The target was a transcriptional antiterminator from Paraglaciecola, possibly a single domain of it: MKCAEQDYIEIACLYKLRVELLTKNDSRIEGVARDTKYNAHKQECIVIETIERLESVPLDTIIAMRALETNPHFTLLTFSS

The starting antibody Fv, with its heavy chain (HC) and light chain (LC) each numbered sequentially, was: VH: QVQLVQSGAEVKKPGASVKVSCKASGYTFTDHFMHWVRQAPGQGLEWIGKIDPEDGETHFNQKFEDRATLTVDRSTSTVYMELSSLRSEDTAVYYCAKAENLAMDYWGQGTTVTVSS VL: DIQMTQSPSSLSASVGDRVTITCRTSGNVYGYFAWYQQKPGKAPKLLIYNADNLEDAVPSRFSGSGSGTDYTLTISSLQPEDFATYYCQHAFNTPWTFGGGTKVEIK

Computed backbone of the complex, before any changes:
Amino acid sequence: MKCAEQDYIEIACLYKLRVELLTKNDSRIEGVARDTKYNAHKQECIVIETIERLESVPLDTIIAMRALETNPHFTLLTFSS
Amino acid sequence: QVQLVQSGAEVKKPGASVKVSCKASGYTFTDHFMHWVRQAPGQGLEWIGKIDPEDGETHFNQKFEDRATLTVDRSTSTVYMELSSLRSEDTAVYYCAKAENLAMDYWGQGTTVTVSS
Amino acid sequence: DIQMTQSPSSLSASVGDRVTITCRTSGNVYGYFAWYQQKPGKAPKLLIYNADNLEDAVPSRFSGSGSGTDYTLTISSLQPEDFATYYCQHAFNTPWTFGGGTKVEIK
Repeated sequence: MKCAEQDYIEIACLYKLRVELLTKNDSRIEGVARDTKYNAHKQECIVIETIERLESVPLDTIIAMRALETNPHFTLLTFSS
Repeated sequence: QVQLVQSGAEVKKPGASVKVSCKASGYTFTDHFMHWVRQAPGQGLEWIGKIDPEDGETHFNQKFEDRATLTVDRSTSTVYMELSSLRSEDTAVYYCAKAENLAMDYWGQGTTVTVSS
Repeated sequence: DIQMTQSPSSLSASVGDRVTITCRTSGNVYGYFAWYQQKPGKAPKLLIYNADNLEDAVPSRFSGSGSGTDYTLTISSLQPEDFATYYCQHAFNTPWTFGGGTKVEIK
């Protein structure tokens, strides 16, 4: 993930934006961006608060992030893949 | 200097299979999905499916799922598309294409497959 | 599957004209949208991704716009080398689907 792409991940977490993530396996994860953390396998993850649970999503599996609310930073971002 | 080089034209009879290769160079092969798209003569574009070269996971247009197979050889940076039980309707140019930004940013030159009795 | 209705199917225009090609989707694709140019005997070439992002080395006379179910490719000043067929494509979910194409002929 490029530096500019990581900046947008940090912005989403800083402002607690509601986002939809699209992952490599064509799964979608929707919720509030909370934080970034490393998992037990030393992969950096974004933590998404879904309706049911907190989900940790490895950054290198994310192919797109869509803002679910209007903000001055982005509407739709795509990453490599 | 991303480059996708496909195998040569094929002429097949109905009921046969065809296997088309796509050799990638100029980028990190395992970082990008490879897509396959076909175009019948005088027609538009039809998405067949995609493969993740890192683990070989595939996703198909359901129209092709029972006849199409995608495989990779990571050691040669090559993807293969096999289409079985060929019909005359499968006559088309078959393209491989590299994914980036949920789009196909580089395409192979195309492989013409002709199915005739 | 999301259906793509592209219009017009063909058009003729003069060098310097503003050309607009439209694509309507059967469901919301949320900006997961691309445009391609194809010249006879050649592979398609990516022009626009994410609805409005210009691909590197594509001339700035090309632009994309739209949201929801309505997307547009614009050529601000048509050039002789823009004679081609143009295709829209959504990437919201699988299968990816294409519009039927718009053949642009230069008068």

All structures and binding outcomes here were computed predictions, not measurements.

The first candidate carried HC L102M and LC G31N, and its predicted hold on the target was looser than the starting design's. In CDR-H3, HC Leu102 had rested against target Leu22 and Thr78; methionine kept both and also reached Ile63. LC residue 31 only grazed target Leu76 as either glycine or asparagine. The contacts did not explain the decline, and the starting design remained the running best.

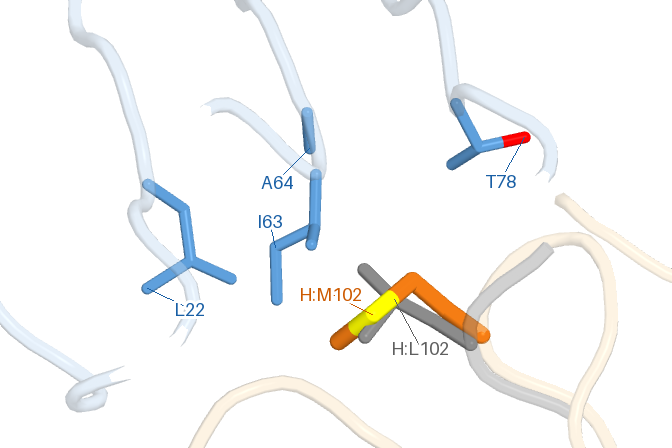
HC L102M is shown near target Leu22, Ile63, Ala64 and Thr78, with the old side chain gray, the new one orange and target residues blue. Each close-up shows one of several predicted models, with close polar atoms joined by dashes; the text goes by what most predictions agree on, which may be fewer bonds.

The predicted effect of LC Y30K with LC T94S was strongly negative. The ring of LC Tyr30 had lain against target Arg66, while LC Thr94 had only brushed target Asp26. The variant could not be placed reliably on the target. A lysine beside an arginine may have been repelled, although neither mutation was tested alone.

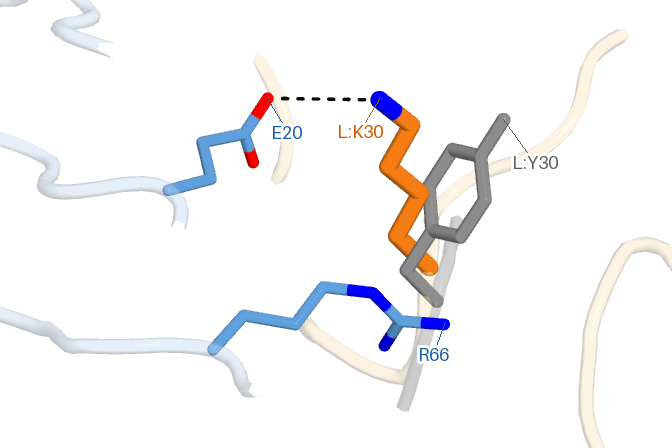
LC Y30K is shown with target Glu20 and Arg66.

Next came HC D31T with HC N101K, a pair computed to be favorable for binding. HC residue 31 stayed at the fringe of target Ser81. HC Asn101 had hydrogen-bonded to target Thr78, and lysine still lay against that residue, now with a backbone hydrogen bond. Nearby, HC His32 gained contact with target Ser81 and HC Glu100 with target Ser80, suggesting a closer fit around the target's C-terminal end. Both mutations were carried forward.

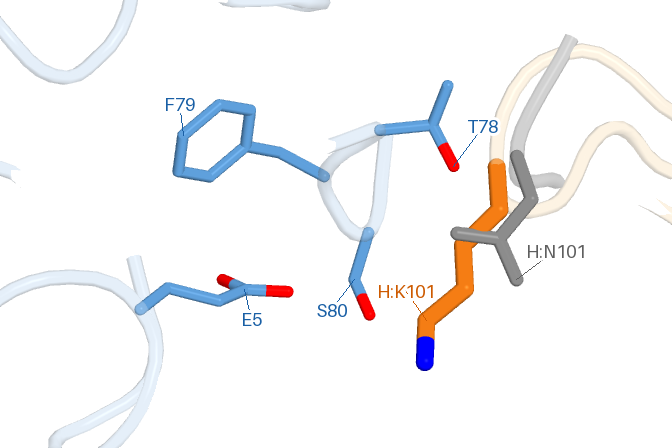
HC N101K is shown with target Glu5, Thr78, Phe79 and Ser80.

Predicted binding by the HC E100D candidate surpassed that of the running best. Glutamate had pressed against target Ser80 and hydrogen-bonded to it, whereas aspartate only skimmed target Phe79, Ser80 and Ser81. These lighter contacts did not account for the gain. Aspartate carries the same charge on a shorter side chain, which perhaps fitted more easily beside the target's tail. The mutation was kept.

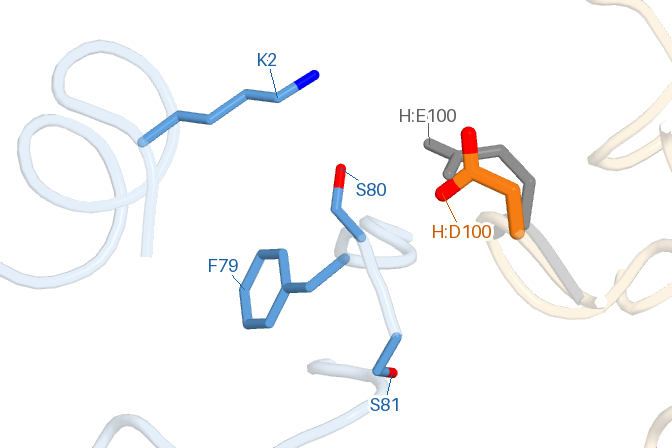
HC E100D is shown with target Lys2, Phe79, Ser80 and Ser81.

With HC L102Y, the modelled hold on the target became far looser. Leucine had sat against Leu22 and Thr78 on the target's strands, and tyrosine yielded no dependable binding arrangement. Its large, rigid ring may have been too much for a space that accommodated leucine, which stayed in the running best.

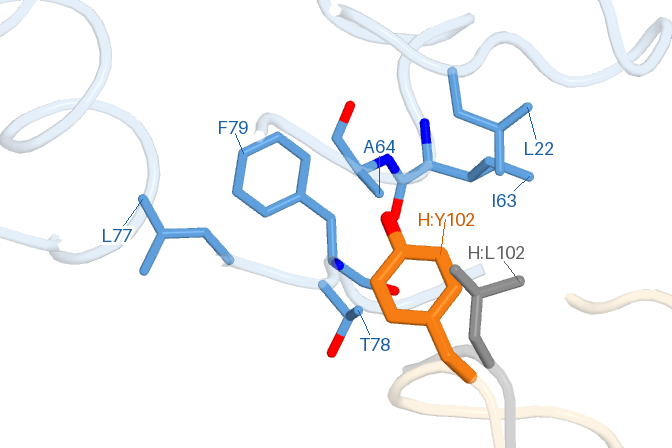
HC L102Y is overlaid on the earlier design's pose, near target Leu22, Ile63, Ala64 and Thr78.

The computed effect of HC L102N was also strongly negative, and the complex was again too uncertain to interpret. Asparagine is close to leucine in size, so bulk alone was an unlikely cause; its polar amide probably made a poor neighbor for target Leu22. Taken with methionine and tyrosine, this suggested that both the shape and the nonpolar character of leucine mattered.

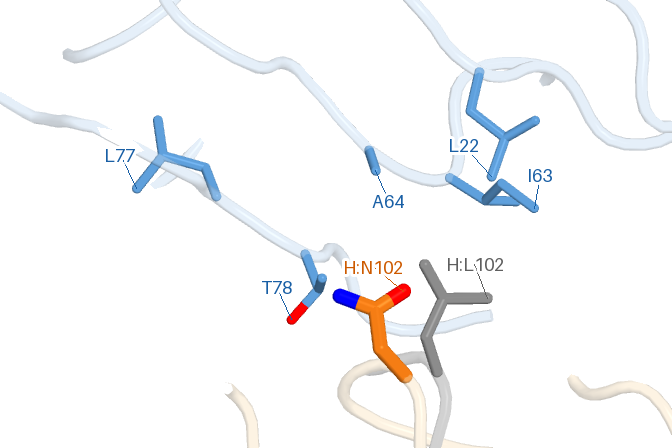
HC L102N is overlaid on the earlier design's pose, near target Leu22, Ile63 and Thr78.

LC F92A, in CDR-L3, was predicted to be highly unfavorable. Phenylalanine had lain along target Arg28 and made a backbone hydrogen bond to it, but the alanine candidate had no trustworthy placement. Alanine retains the backbone groups needed for such a bond, so the missing ring was the likelier cause. The running best was unchanged.

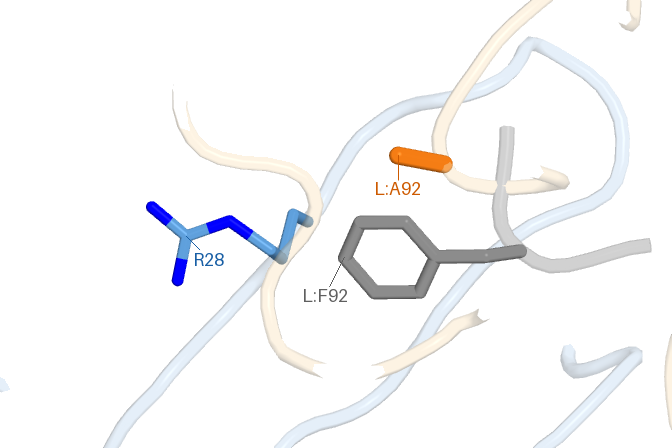
LC F92A is shown with target Arg28.

Modelled binding by the HC H32Q candidate trailed that of the running best. In CDR-H1, histidine had leaned on target Ser80 and Ser81, while glutamine scarcely reached Ser81. HC Thr31 and HC Asp100 gained hydrogen bonds to target Ser81, but the backbone-to-backbone bonds from HC Phe33 to target Ser81 and from HC Lys101 to target Phe79 disappeared. The histidine ring may have helped align the target's tail for that pairing, and it was retained.

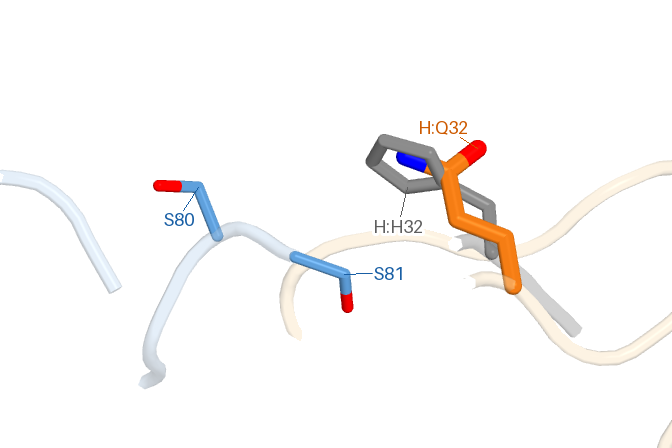
HC H32Q is shown with target Ser80 and Ser81.

Combining HC F33Y with HC K101R left the predicted grip much looser. HC Tyr33 hydrogen-bonded to the backbone of target Lys24, but gave up phenylalanine's packing there and its backbone bond to target Ser81. HC Arg101 lay against target Ser80, without lysine's backbone bonds to target Thr78 and Phe79 or its closeness to the like-charged target Lys2. HC His32 also lost target Ser80, while HC Leu102 gained target Ile63. Disrupted backbone pairing was a plausible cause, and neither mutation was kept.

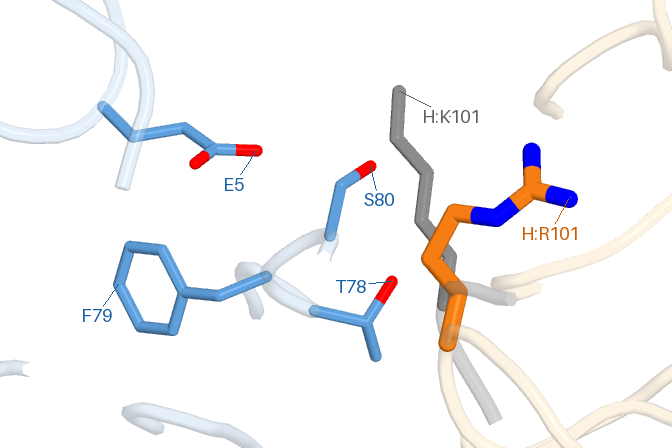
HC K101R is shown with target Glu5, Thr78, Phe79 and Ser80.

The expected effect of HC F33Y with LC Y32V was sharply negative, and no reliable complex emerged. LC Tyr32 had covered target Ala64 and Leu76, a surface that the short valine probably could not span. Because HC F33Y also altered the ring beside target Lys24, the loss could not be assigned to either mutation alone.

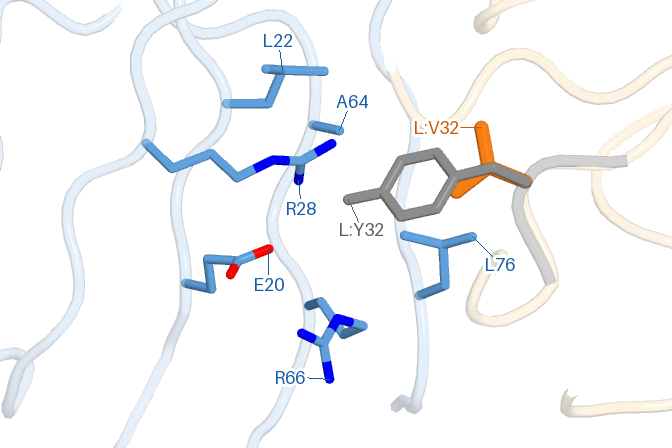
LC Y32V is overlaid on the earlier design's pose, near target Ala64, Arg66 and Leu76.

The next candidate, HC K101N with LC Y32F, was computed to be very unfavorable. It restored the original asparagine beside target Thr78 and removed the hydroxyl from the ring over target Ala64 and Leu76. Its position on the target was uncertain, leaving no new contacts to read. Modest as the mutations looked, the lysine, the hydroxyl or both apparently mattered, and both stayed.

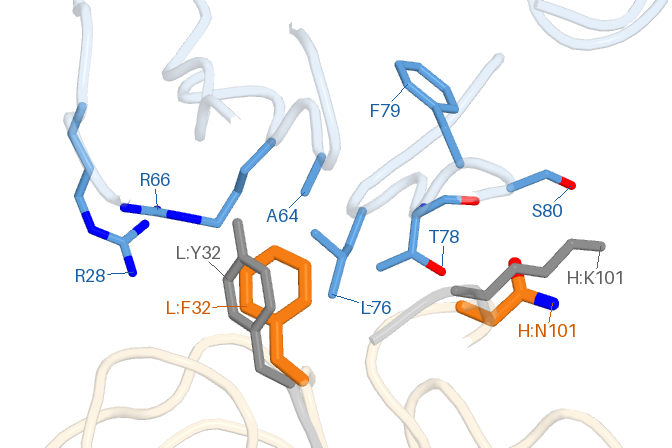
LC Y32F and HC K101N are overlaid on the earlier design's pose, near target Ala64, Leu76, Thr78 and Phe79.

With HC K101W and LC N50R, predicted binding fell far behind that of the running best. HC Lys101 and LC Asn50 had each touched and hydrogen-bonded to target Thr78, so both chains converged on that residue. The candidate could not be positioned with confidence. Larger side chains at both positions may have crowded this junction.

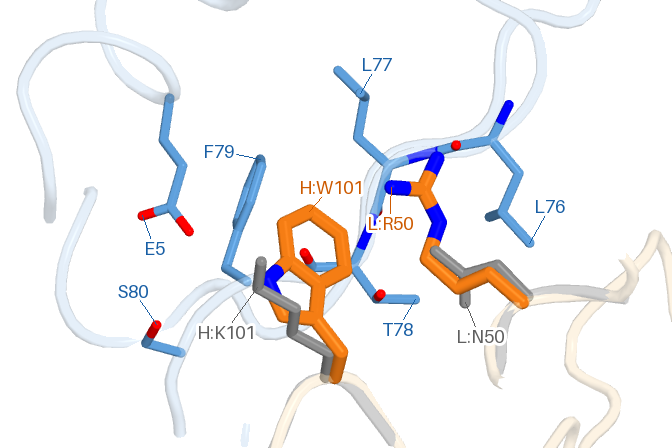
HC K101W and LC N50R are overlaid on the earlier design's pose, near target Leu76, Leu77, Thr78 and Phe79.

HC D52W with LC G31L made the modelled hold tighter. In CDR-H2, HC Asp52 had hardly met target Lys24, whereas tryptophan settled against both Lys24 and Ser81. In CDR-L1, leucine reached target Thr75, where glycine had only grazed target Leu76. HC Leu102 lost its contact with target Leu22, but added packing against the target's loops seemed to outweigh that. The pair entered the running best, with their separate contributions unknown.

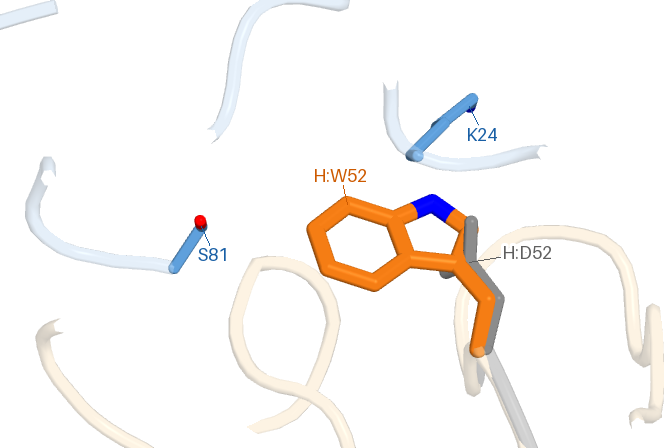
HC D52W is shown with target Lys24 and Ser81.

The predicted effect of LC Y32H was strongly negative. Histidine kept tyrosine's contact with target Leu76 but lost Ala64. A new hydrogen bond from HC His59 to target Asp26 and the return of HC Leu102 to target Leu22 did not compensate. This single mutation gave the clearest evidence for keeping LC Tyr32, and suggested that a smaller, more polar ring covered this nonpolar patch poorly.

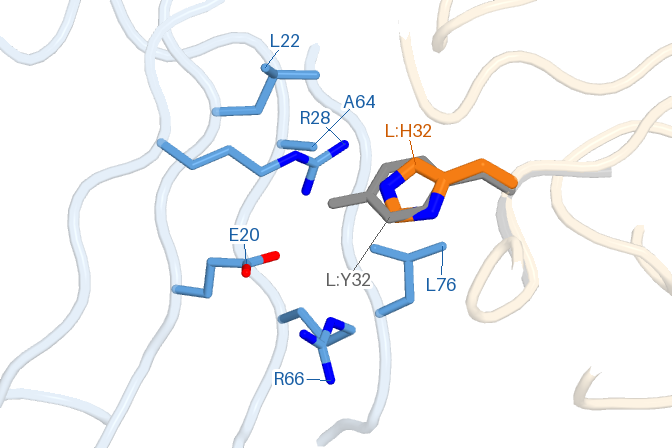
LC Y32H is shown with target Leu22, Ala64, Arg66 and Leu76.

LC F92Q with LC T94Y came out as highly unfavorable in the prediction, which gave no credible binding arrangement. Glutamine removed the ring beside target Arg28, and tyrosine added bulk where threonine had lightly touched target Asp26. The result agreed with the earlier loss from LC F92A, although LC T94Y may have contributed.

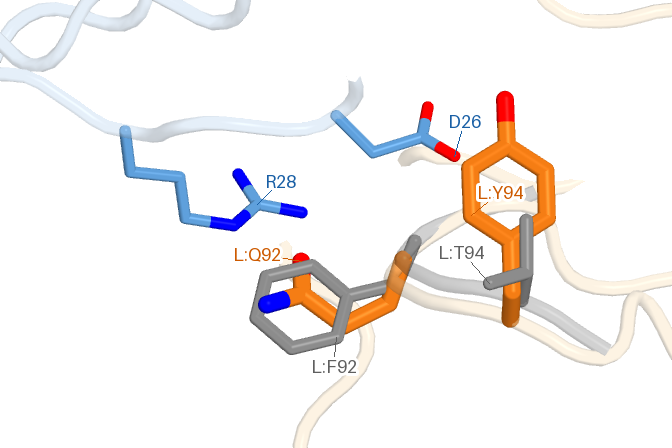
LC T94Y and LC F92Q are overlaid on the earlier design's pose, near target Asp26 and Arg28.

Computed binding by the candidate with HC L102R and LC F92Y lagged far behind that of the running best. LC Tyr92 preserved the contacts with target Arg28. Where leucine had touched only target Thr78, HC Arg102 also reached Leu22 and Ile63 and formed a salt bridge with Asp26. HC Glu57 gained a salt bridge to target Lys24 and contact with Asn25, and HC His59 met target Asp26. However, the new arginine sat near the positive target Arg28, and HC Phe33 lost its backbone bond to target Ser81. Repulsion and a charge on a nonpolar patch may have cost more than the added contacts returned.

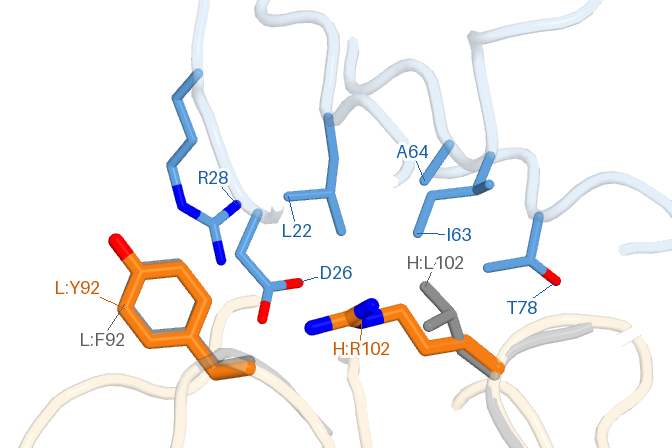
HC L102R and LC F92Y are shown with target Leu22, Asp26, Arg28, Ile63 and Thr78.

After HC D100S and LC L31P, the expected hold was far looser, with no dependable placement. In the running best, HC Asp100 now hydrogen-bonded to target Ser80, and LC Leu31 rested on target Thr75. Serine might have been too short to keep that bond, and proline might have distorted CDR-L1 between its contacting tyrosines. Neither mutation was carried forward.

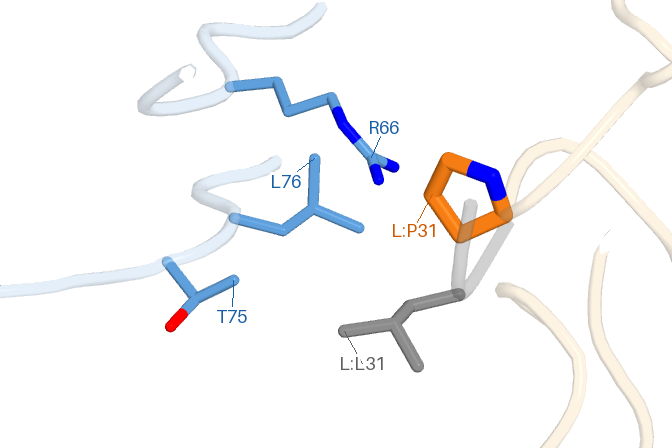
LC L31P is shown with target Arg66, Thr75 and Leu76.

The predicted effect of the framework mutation LC Y49L was positive. Tyrosine had made no consistent target contact, and leucine only brushed target Thr78, but LC Tyr32 now extended its packing to Thr78. The benefit was therefore probably indirect, with the smaller side chain letting its neighbors settle against the target. The mutation was kept.

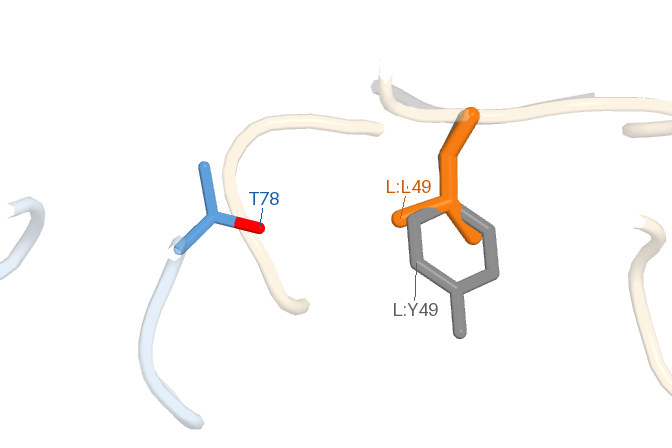
LC Y49L is shown with target Thr78.

The overall best design combined HC D31T, D52W, E100D and N101K with LC G31L and Y49L. It was predicted to bind far better than the start, through a confidently modelled interface.

Its sequence was: VH: QVQLVQSGAEVKKPGASVKVSCKASGYTFTTHFMHWVRQAPGQGLEWIGKIWPEDGETHFNQKFEDRATLTVDRSTSTVYMELSSLRSEDTAVYYCAKADKLAMDYWGQGTTVTVSS VL: DIQMTQSPSSLSASVGDRVTITCRTSGNVYLYFAWYQQKPGKAPKLLILNADNLEDAVPSRFSGSGSGTDYTLTISSLQPEDFATYYCQHAFNTPWTFGGGTKVEIK

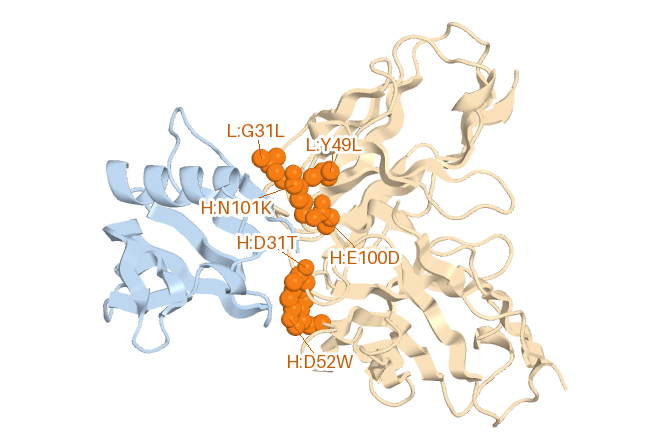
The whole final complex is shown with the target pale blue, the binder pale orange and the side chains that differ from the start as orange spheres.

The predictions favored a binder that gathered around target Thr78 and paired with the backbone of the target's tail. HC Lys101, HC Leu102, LC Tyr32 and LC Asn50 met at Thr78, with the branched, nonpolar leucine preferred to every replacement tried at HC position 102. HC Lys101 and HC Phe33 supplied backbone bonds to target Phe79 and Ser81, supported by the ring of HC His32 and the short, acidic HC Asp100.

Around that center, the models favored aromatic side chains: LC Tyr32 over target Ala64 and Leu76, LC Phe92 against target Arg28 and, less certainly, LC Tyr30 against target Arg66. HC Lys50 formed a salt bridge with target Asp26 but was never varied. Added bulk from HC Trp52 and LC Leu31 helped as a pair, as did a smaller residue at LC position 49 on its own. The predictions argued against shrinking the contacting rings, crowding target Thr78, placing positive charge near target Arg28 or Arg66, and trading backbone pairing for extra side-chain contacts.